# Computed effects of side-chain swaps in a nanobody against a gammaproteobacterial thioesterase

The target is a thioesterase from Gammaproteobacteria, possibly one domain of the full protein.

Target sequence: MENLLQDFPVVTEIPVAWGEMDALQHVNNVVYFRYFETARIDYFRHIQLMEDIAITQIGPVLSETQCRYKIPVTFPDTLLVGSRVSDVQADRFSMEYQVVSKKLGKVTTTGSATVVMFDFKNGTKAKLSERILDAIQTLQDLPS

Starting nanobody, numbered sequentially along the chain: EVQLVESGGGLVQAGGSLRLSCVASGIDDGLKLMAWYRQPPGNERDWVATIDLEYTYYADSVKGRFTVSRDNAKNTLYLQMNSLEPEDTATYYCWDVLDDIWGQGTLVTVSS

Structure prediction before any mutation:
Amino acid sequence: MENLLQDFPVVTEIPVAWGEMDALQHVNNVVYFRYFETARIDYFRHIQLMEDIAITQIGPVLSETQCRYKIPVTFPDTLLVGSRVSDVQADRFSMEYQVVSKKLGKVTTTGSATVVMFDFKNGTKAKLSERILDAIQTLQDLPS
Amino acid sequence: EVQLVESGGGLVQAGGSLRLSCVASGIDDGLKLMAWYRQPPGNERDWVATIDLEYTYYADSVKGRFTVSRDNAKNTLYLQMNSLEPEDTATYYCWDVLDDIWGQGTLVTVSS
């Protein structure tokens, strides 16, 4: 189980809710984007991005997201969602997600997102600050 | 190549409403990170609204009065403008934020 997420500095634990299943008794495909959002916010908390947004009005917006469904997830289950940052650029970065089912002991789902930094005061793209870049690097360098 | 064409501008009295459209061509995967800007006569372009994959964001001057939305089946971005004021008079532009593509603009004139 731990080896399935060894390259992911943040792991978010999410219990599957009964109401998330569709008529085929599997977690509805759209719900996985909510799991990714939960994990993305957890990552942002680890780098204290939310505190910076409150001061600067510069924060993340999403330009792209993808989800690949390998194995259906069913209630009851608990998911471990690994998140990491890649492809860091001046005003954006990618996030990668890997979902492990505790019940199945396997990777069930993978995903990605492109996050663009946006200045909500001026309505334009904004550069990642040195503090955030350093925080990402520090977090990504920690032993899993 | 992505191209953006705005429409729906015109003359409207203060307190009135207009709906602007921005039709995109050359897009395979739908509209993703899009914005509206406006340029009042003789002034710089001002940000109006942004829509990403999940949320909408507004400049303070239009919050509560304007609504941005998207119809991916039609590759169209919308701006619903309510409770219009003379200060809203401007040329309105659609902007593809990632590709840095701008439309030609549509003029909105709000008379008192």

Structures and effects on binding alike come from a structure prediction model and its scoring of the interface; none of them was measured.

Round 1. The parent, meaning the best design so far, is the starting nanobody. Three CDR2 swaps are made together: glutamate in place of Asp52, isoleucine in place of Leu53 and tryptophan in place of Tyr55. The modelled interface deteriorates, and the parent stays. Glu52 and Ile53 keep the contacts of the residues they replace, including hydrogen bonds to Leu62 of the target. Tyr55 had hydrogen-bonded to the target's Glu37, which Trp55 only brushes. That lost bond may contribute, but the three swaps cannot be separated.

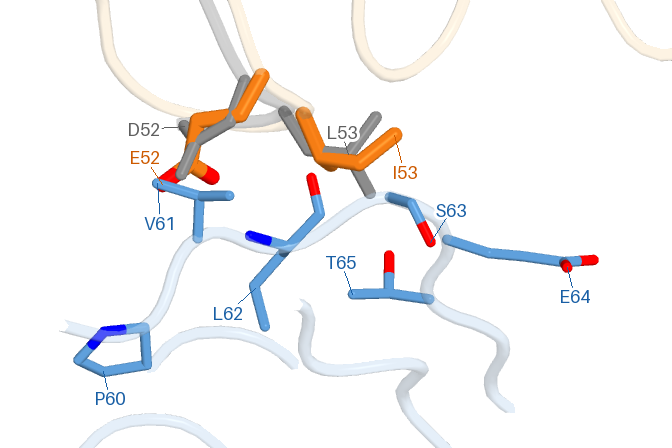
Isoleucine in place of Leu53 and glutamate in place of Asp52, near target residues Leu62, Ser63 and Glu64; the old side chains are gray, the new ones orange and the target's blue. Here and below, any dashes link polar atoms that lie close in one sampled model; the text follows the consensus of the predictions, so the two can differ.

Round 2. Isoleucine replaces Leu33 in CDR1, and the design ranks far worse by prediction; the parent is kept. Leu33 sits against Val61, Ser63 and Val116 of the target. Ile33 holds all three and adds Leu62, while the binder's Leu98 gains Val116. The contacts therefore do not explain the drop. Leucine and isoleucine match in size and polarity, so the model appears sensitive to side-chain shape here.

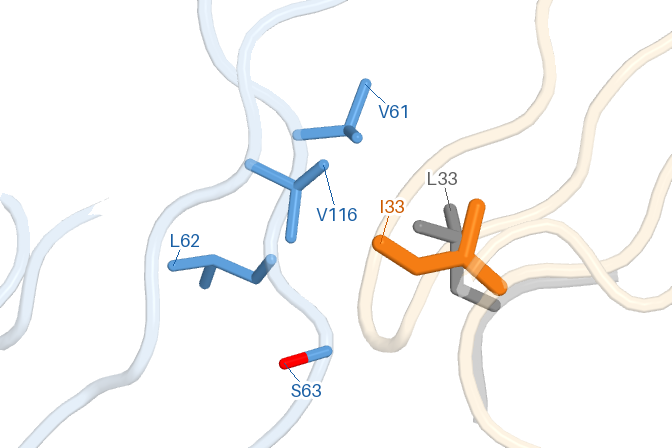
Isoleucine in place of Leu33, with target residues Val61, Leu62, Ser63 and Val116.

Round 3. Phenylalanine in place of Leu33 comes with glycine in place of Tyr55 and glutamate in place of Val97 in CDR3. The predicted effect is negative, and the parent is unchanged. Phe33 keeps Leu33's contacts and reaches Phe118 of the target, and Glu97 forms salt bridges with the target's Arg92 and Lys125. Against this, Gly55 has no side chain to bond with Glu37, Thr50 loses Phe118, and Tyr57 loses Val61. These losses may outweigh the new charge pairs, though no single swap can be blamed.

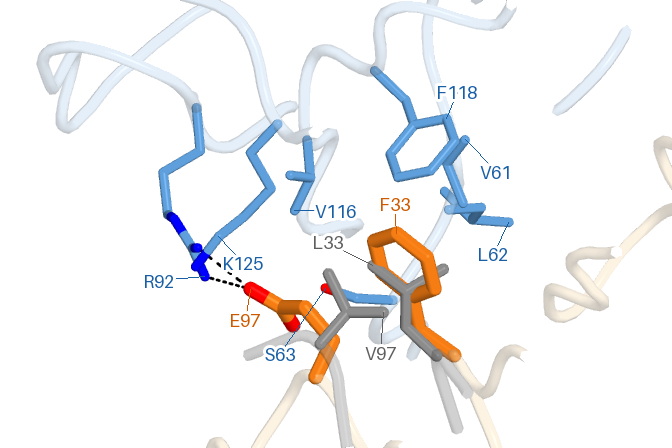
Phenylalanine in place of Leu33 and glutamate in place of Val97, with target residues Val116, Phe118, Arg92 and Lys125.

Round 4. With valine in place of Leu33, the modelled interface deteriorates sharply, and the parent stands. The model no longer places the binder with confidence, so no new contacts can be read. Valine is nonpolar like leucine but smaller, and may fill the space beside Val61 and Val116 less well. Size cannot be the whole account, since isoleucine, as large as leucine, also fares far worse here.

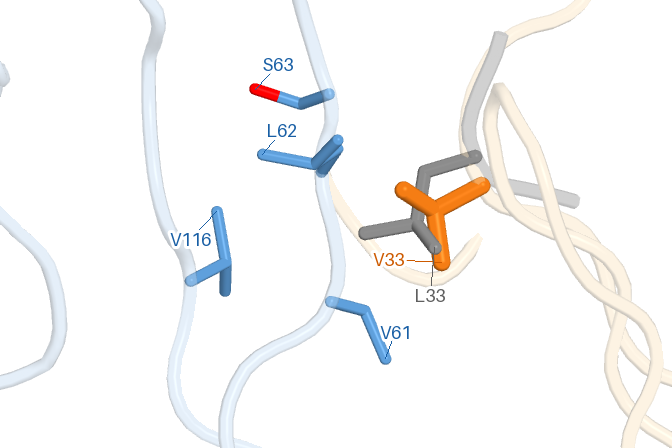
Valine in place of Leu33, with target residues Val61, Leu62, Ser63 and Val116.

Round 5. Threonine replaces Lys32 in CDR1, while arginine replaces Glu54 and lysine replaces Tyr57 in CDR2. The combination ranks far worse by prediction, and the parent remains. In the parent, Lys32 forms a salt bridge with the target's Glu64, Glu54 forms one with Arg40, and Tyr57 rests against Val61 and Phe120. The variant has no reliable placement. Giving up both charge pairs is a likely cause, but the shares of the three swaps are unknown.

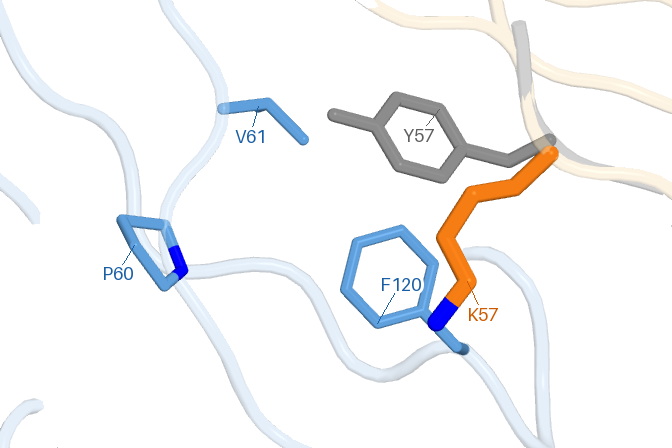
Lysine in place of Tyr57, laid onto the earlier design's pose, with target residues Pro60, Val61 and Phe120.

Round 6. Leucine in place of Thr50, in CDR2, improves the modelled interface and becomes part of the new parent. Thr50 touches only Phe118 of the target; Leu50 meets Val61, Phe118 and Phe120. Nearby, the side chain of Trp47 gains a hydrogen bond to the backbone of Phe120, and Trp95 gains contact with Phe118. A larger, nonpolar side chain plausibly suits this greasy part of the target better than a small polar one.

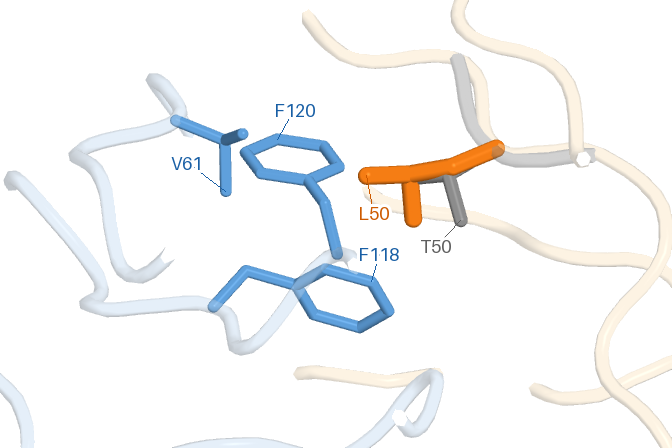
Leucine in place of Thr50, with target residues Val61, Phe118 and Phe120.

Round 7. Asparagine replaces Asp52, and the predicted effect is negative; the parent, now carrying Leu50, is retained. Asp52 contacts Val61 and Leu62 and hydrogen-bonds to the backbone of Leu62. Asn52 keeps the hydrogen bond but not the other contacts. Leu53 loses its backbone hydrogen bond with Leu62, and Lys32 loses Ser63. Asparagine is close to aspartate in size, so the missing negative charge may matter.

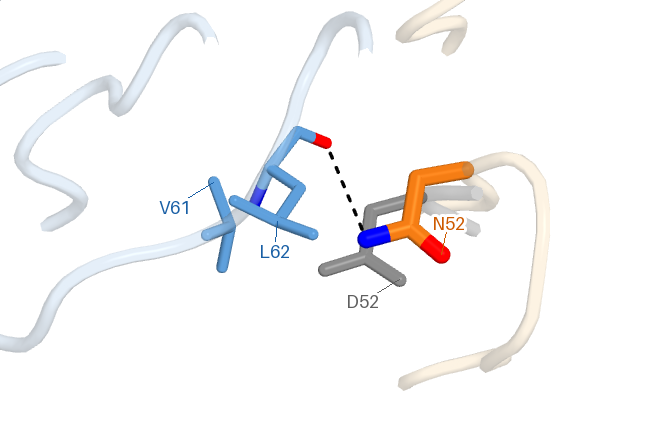
Asparagine in place of Asp52, with target residues Val61 and Leu62.

Round 8. Serine in place of Gly30 and phenylalanine in place of Leu33, both in CDR1, join threonine in place of Leu50. The modelled interface deteriorates sharply, and the parent is kept. No confident placement results, so the old contacts of Leu33 and Leu50 have no readable successors. Thr50 alone would merely restore the starting design, which the model places well. The collapse must therefore involve Ser30, Phe33 or their combination with Thr50.

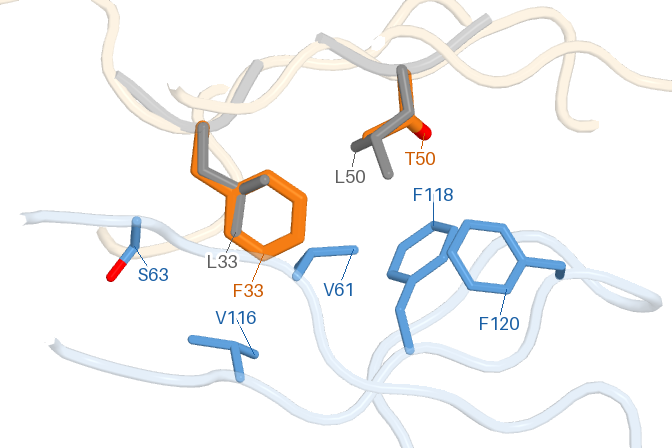
Phenylalanine in place of Leu33 and threonine in place of Leu50, with target residues Val61, Val116, Phe118 and Phe120.

Round 9. Threonine in place of Asp28, proline in place of Lys32 and isoleucine in place of Val97 are tried together. The design ranks worse by prediction, leaving the parent as it was. Position 28 has no lasting contact before or after, and Ile97 keeps the backbone hydrogen bond to the target's Lys125. Pro32 still touches Ser63 but, being uncharged, cannot maintain the salt bridge with Glu64. That is the clearest loss, although Leu50 also loses Phe120.

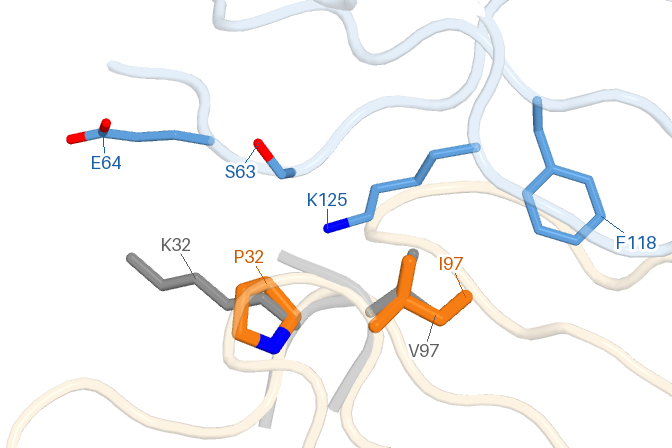
Isoleucine in place of Val97 and proline in place of Lys32, with target residues Ser63, Glu64, Phe118 and Lys125.

Round 10. Tyrosine replaces Trp95 in CDR3, and the predicted effect is close to nil; the parent stays. Trp95 rests against Phe118, whereas Tyr95 only grazes Lys125. Asp100 of the binder gains a salt bridge with Lys125, while Trp47 loses its hydrogen bond to the Phe120 backbone and Leu50 loses Phe120. The new charge pair may offset the lost contacts.

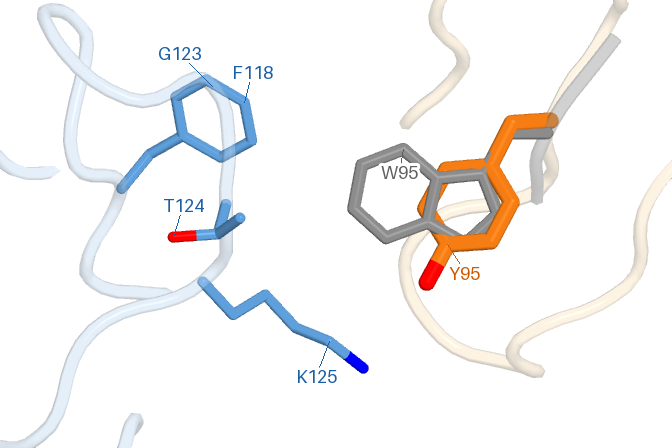
Tyrosine in place of Trp95, with target residues Phe118, Gly123, Thr124 and Lys125.

Round 11. Valine in place of Asp29, in CDR1, ranks far worse by prediction, and the parent is unchanged. Asp29 lies near the target's Glu64, a like charge, so its removal might have been expected to help. Val29 makes no lasting contact. Leu31 gains a backbone hydrogen bond with Glu64, but Lys32 loses Ser63, Tyr37 loses Gly123 and Leu50 loses Phe120. These modest shifts do not account for so large a drop.

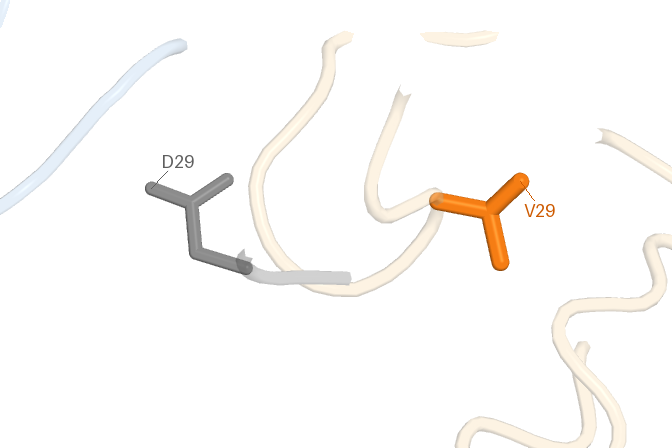
Valine in place of Asp29, with the old binder laid onto the new pose; no target residue is close enough to be drawn.

Round 12. Tyrosine in place of Asp29, histidine in place of Tyr55 and phenylalanine in place of Trp95 are introduced together. The modelled interface improves, and all three swaps join Leu50 in the new parent. His55 keeps the hydrogen bond to Glu37, while Tyr29 and Phe95 make no lasting contact. Asp100 pairs with Lys125, but Lys32 loses Ser63, Trp47 loses its hydrogen bond to Phe120 and Leu50 loses that same residue. The contacts do not explain the gain, nor do they show which swap supplies it. Relief of the like charge beside Glu64 is not enough, because Val29 offers that too.

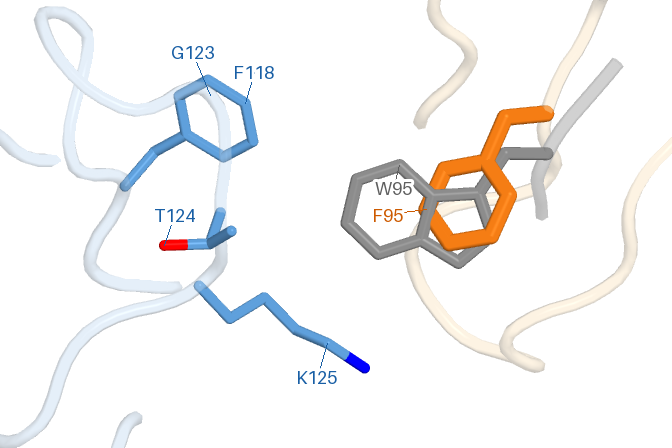
Phenylalanine in place of Trp95, with target residues Phe118, Gly123, Thr124 and Lys125.

Round 13. Glutamate replaces Leu98 in CDR3, and the design ranks level with the parent by prediction, so the parent is kept. Leu98 touches Ser63. Glu98 instead hydrogen-bonds to Ser63 and forms a salt bridge with the target's Arg92. One plausible reading is that the polar gains roughly balance the loss of a nonpolar side chain.

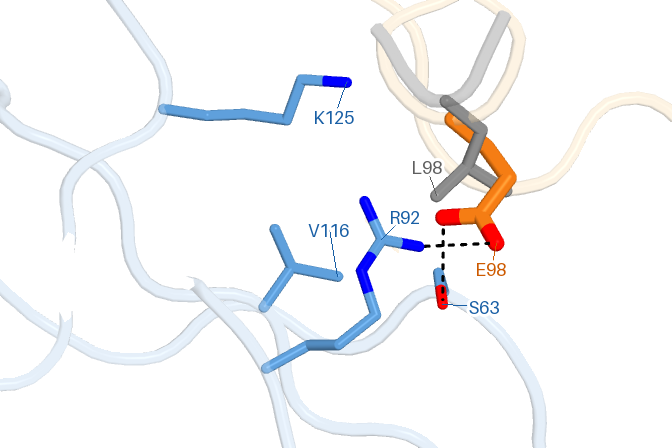
Glutamate in place of Leu98, with target residues Ser63, Arg92, Val116 and Lys125.

Round 14. Lysine in place of Leu50 has a strongly negative predicted effect, and the parent holds. Leu50 lies against Val61 and Phe118; with Lys50 the model finds no trustworthy placement. A positive charge is probably a poor match for these nonpolar neighbours.

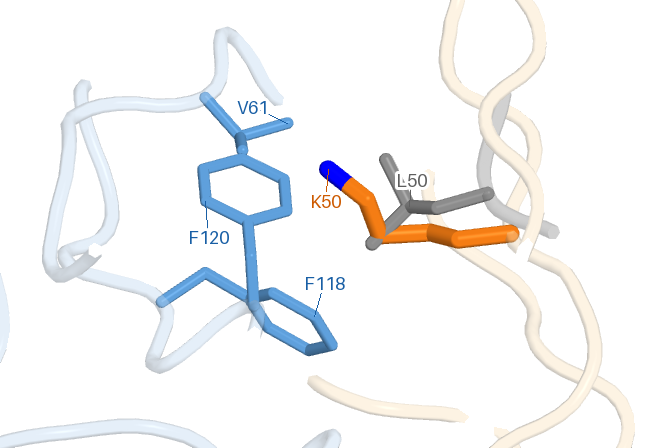
Lysine in place of Leu50, with target residues Val61, Phe118 and Phe120.

Round 15. Serine replaces Asp52, the modelled interface deteriorates, and the parent remains. Ser52 only skims Val61 and Leu62 and loses the hydrogen bond to the Leu62 backbone. Leu50 regains Phe120, but Tyr37 loses contact with Gly123 and Leu53 with Ser63. Serine is smaller than aspartate and uncharged, which may explain the weaker hold.

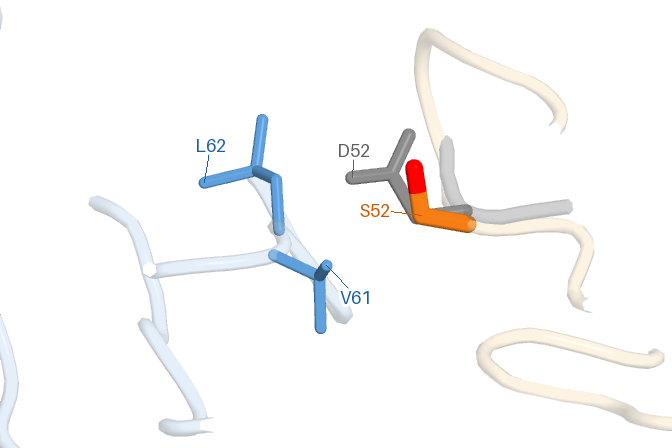
Serine in place of Asp52, with target residues Val61 and Leu62.

Round 16. Tyrosine in place of Lys32, arginine in place of Leu50 and histidine in place of Tyr57 are combined. The design ranks far worse by prediction, and the parent is retained. Its placement is too uncertain for contacts to be read. Arg50 puts a positive charge where Lys50 alone also fares far worse, so it is a likely contributor; the effects of Tyr32 and His57 remain unresolved.

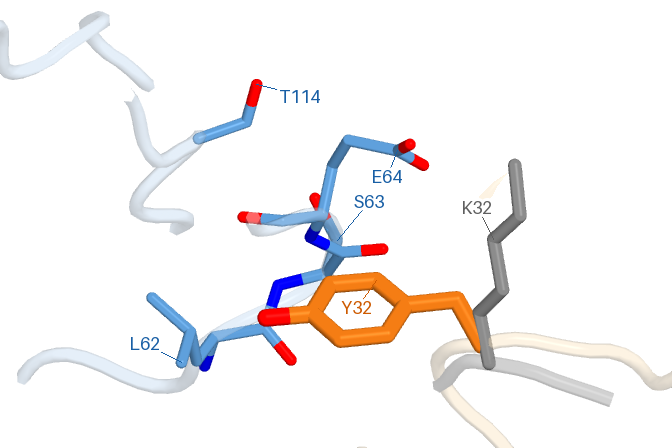
Tyrosine in place of Lys32, laid onto the earlier design's pose, with target residues Leu62, Ser63, Glu64 and Thr114.

Round 17. Arginine in place of Tyr57 has a negative predicted effect, and the parent is not replaced. Tyr57 touches Val61 and Phe120; Arg57 keeps only Phe120, although Val97 gains Phe118. A charged side chain is probably less at home than an aromatic one beside these nonpolar residues.

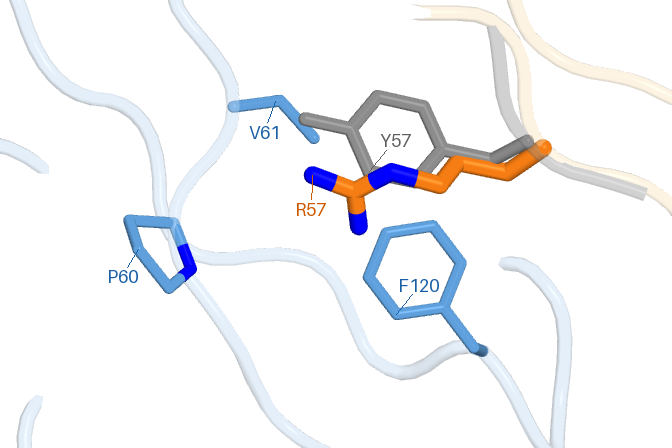
Arginine in place of Tyr57, with target residues Pro60, Val61 and Phe120.

The best design overall is the parent set in round 12. It carries Tyr29, Leu50, His55 and Phe95, and ranks far better than the starting nanobody by prediction.

Final sequence: EVQLVESGGGLVQAGGSLRLSCVASGIDYGLKLMAWYRQPPGNERDWVALIDLEHTYYADSVKGRFTVSRDNAKNTLYLQMNSLEPEDTATYYCFDVLDDIWGQGTLVTVSS

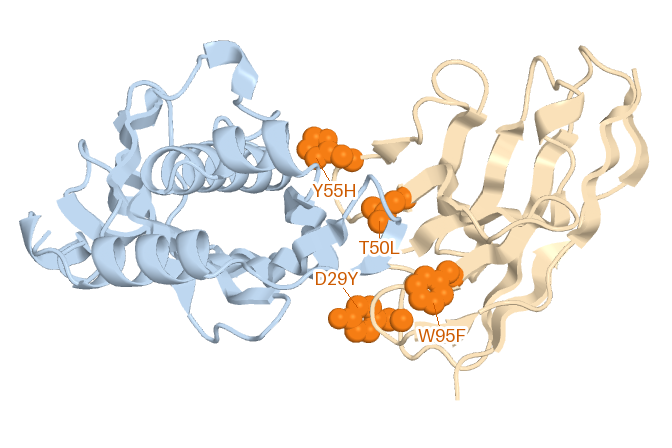
The whole final complex, with the target pale blue, the binder pale orange and the side chains that differ from the start shown as orange spheres.

What this target wants, as far as the predictions show, is a nonpolar core flanked by well-matched polar contacts. Position 50 favors leucine against Val61 and Phe118: threonine ranks lower, and lysine far lower. Position 33 favors leucine specifically, since isoleucine and valine each fail badly alone; phenylalanine appears only in losing combinations. Position 57 favors tyrosine over arginine beside Val61 and Phe120.

Position 52 favors aspartate, which holds the Leu62 backbone; asparagine and serine both rank worse, and glutamate is tested only within a losing trio. Lys32 and Glu54 pair with the target's Glu64 and Arg40. Keeping those charges looks prudent, though their replacements are never tested alone. At position 55, a side chain able to hydrogen-bond with Glu37, tyrosine or histidine, appears in the better designs.

Some positions look more forgiving. Tyrosine matches tryptophan at 95, and glutamate matches leucine at 98. Position 29 is harder to read: valine is strongly disfavored, while tyrosine belongs to a favorable trio whose credit cannot be divided. The predictions advise most clearly against positive charge at position 50, beta-branched residues at 33, and the loss of aspartate at 52.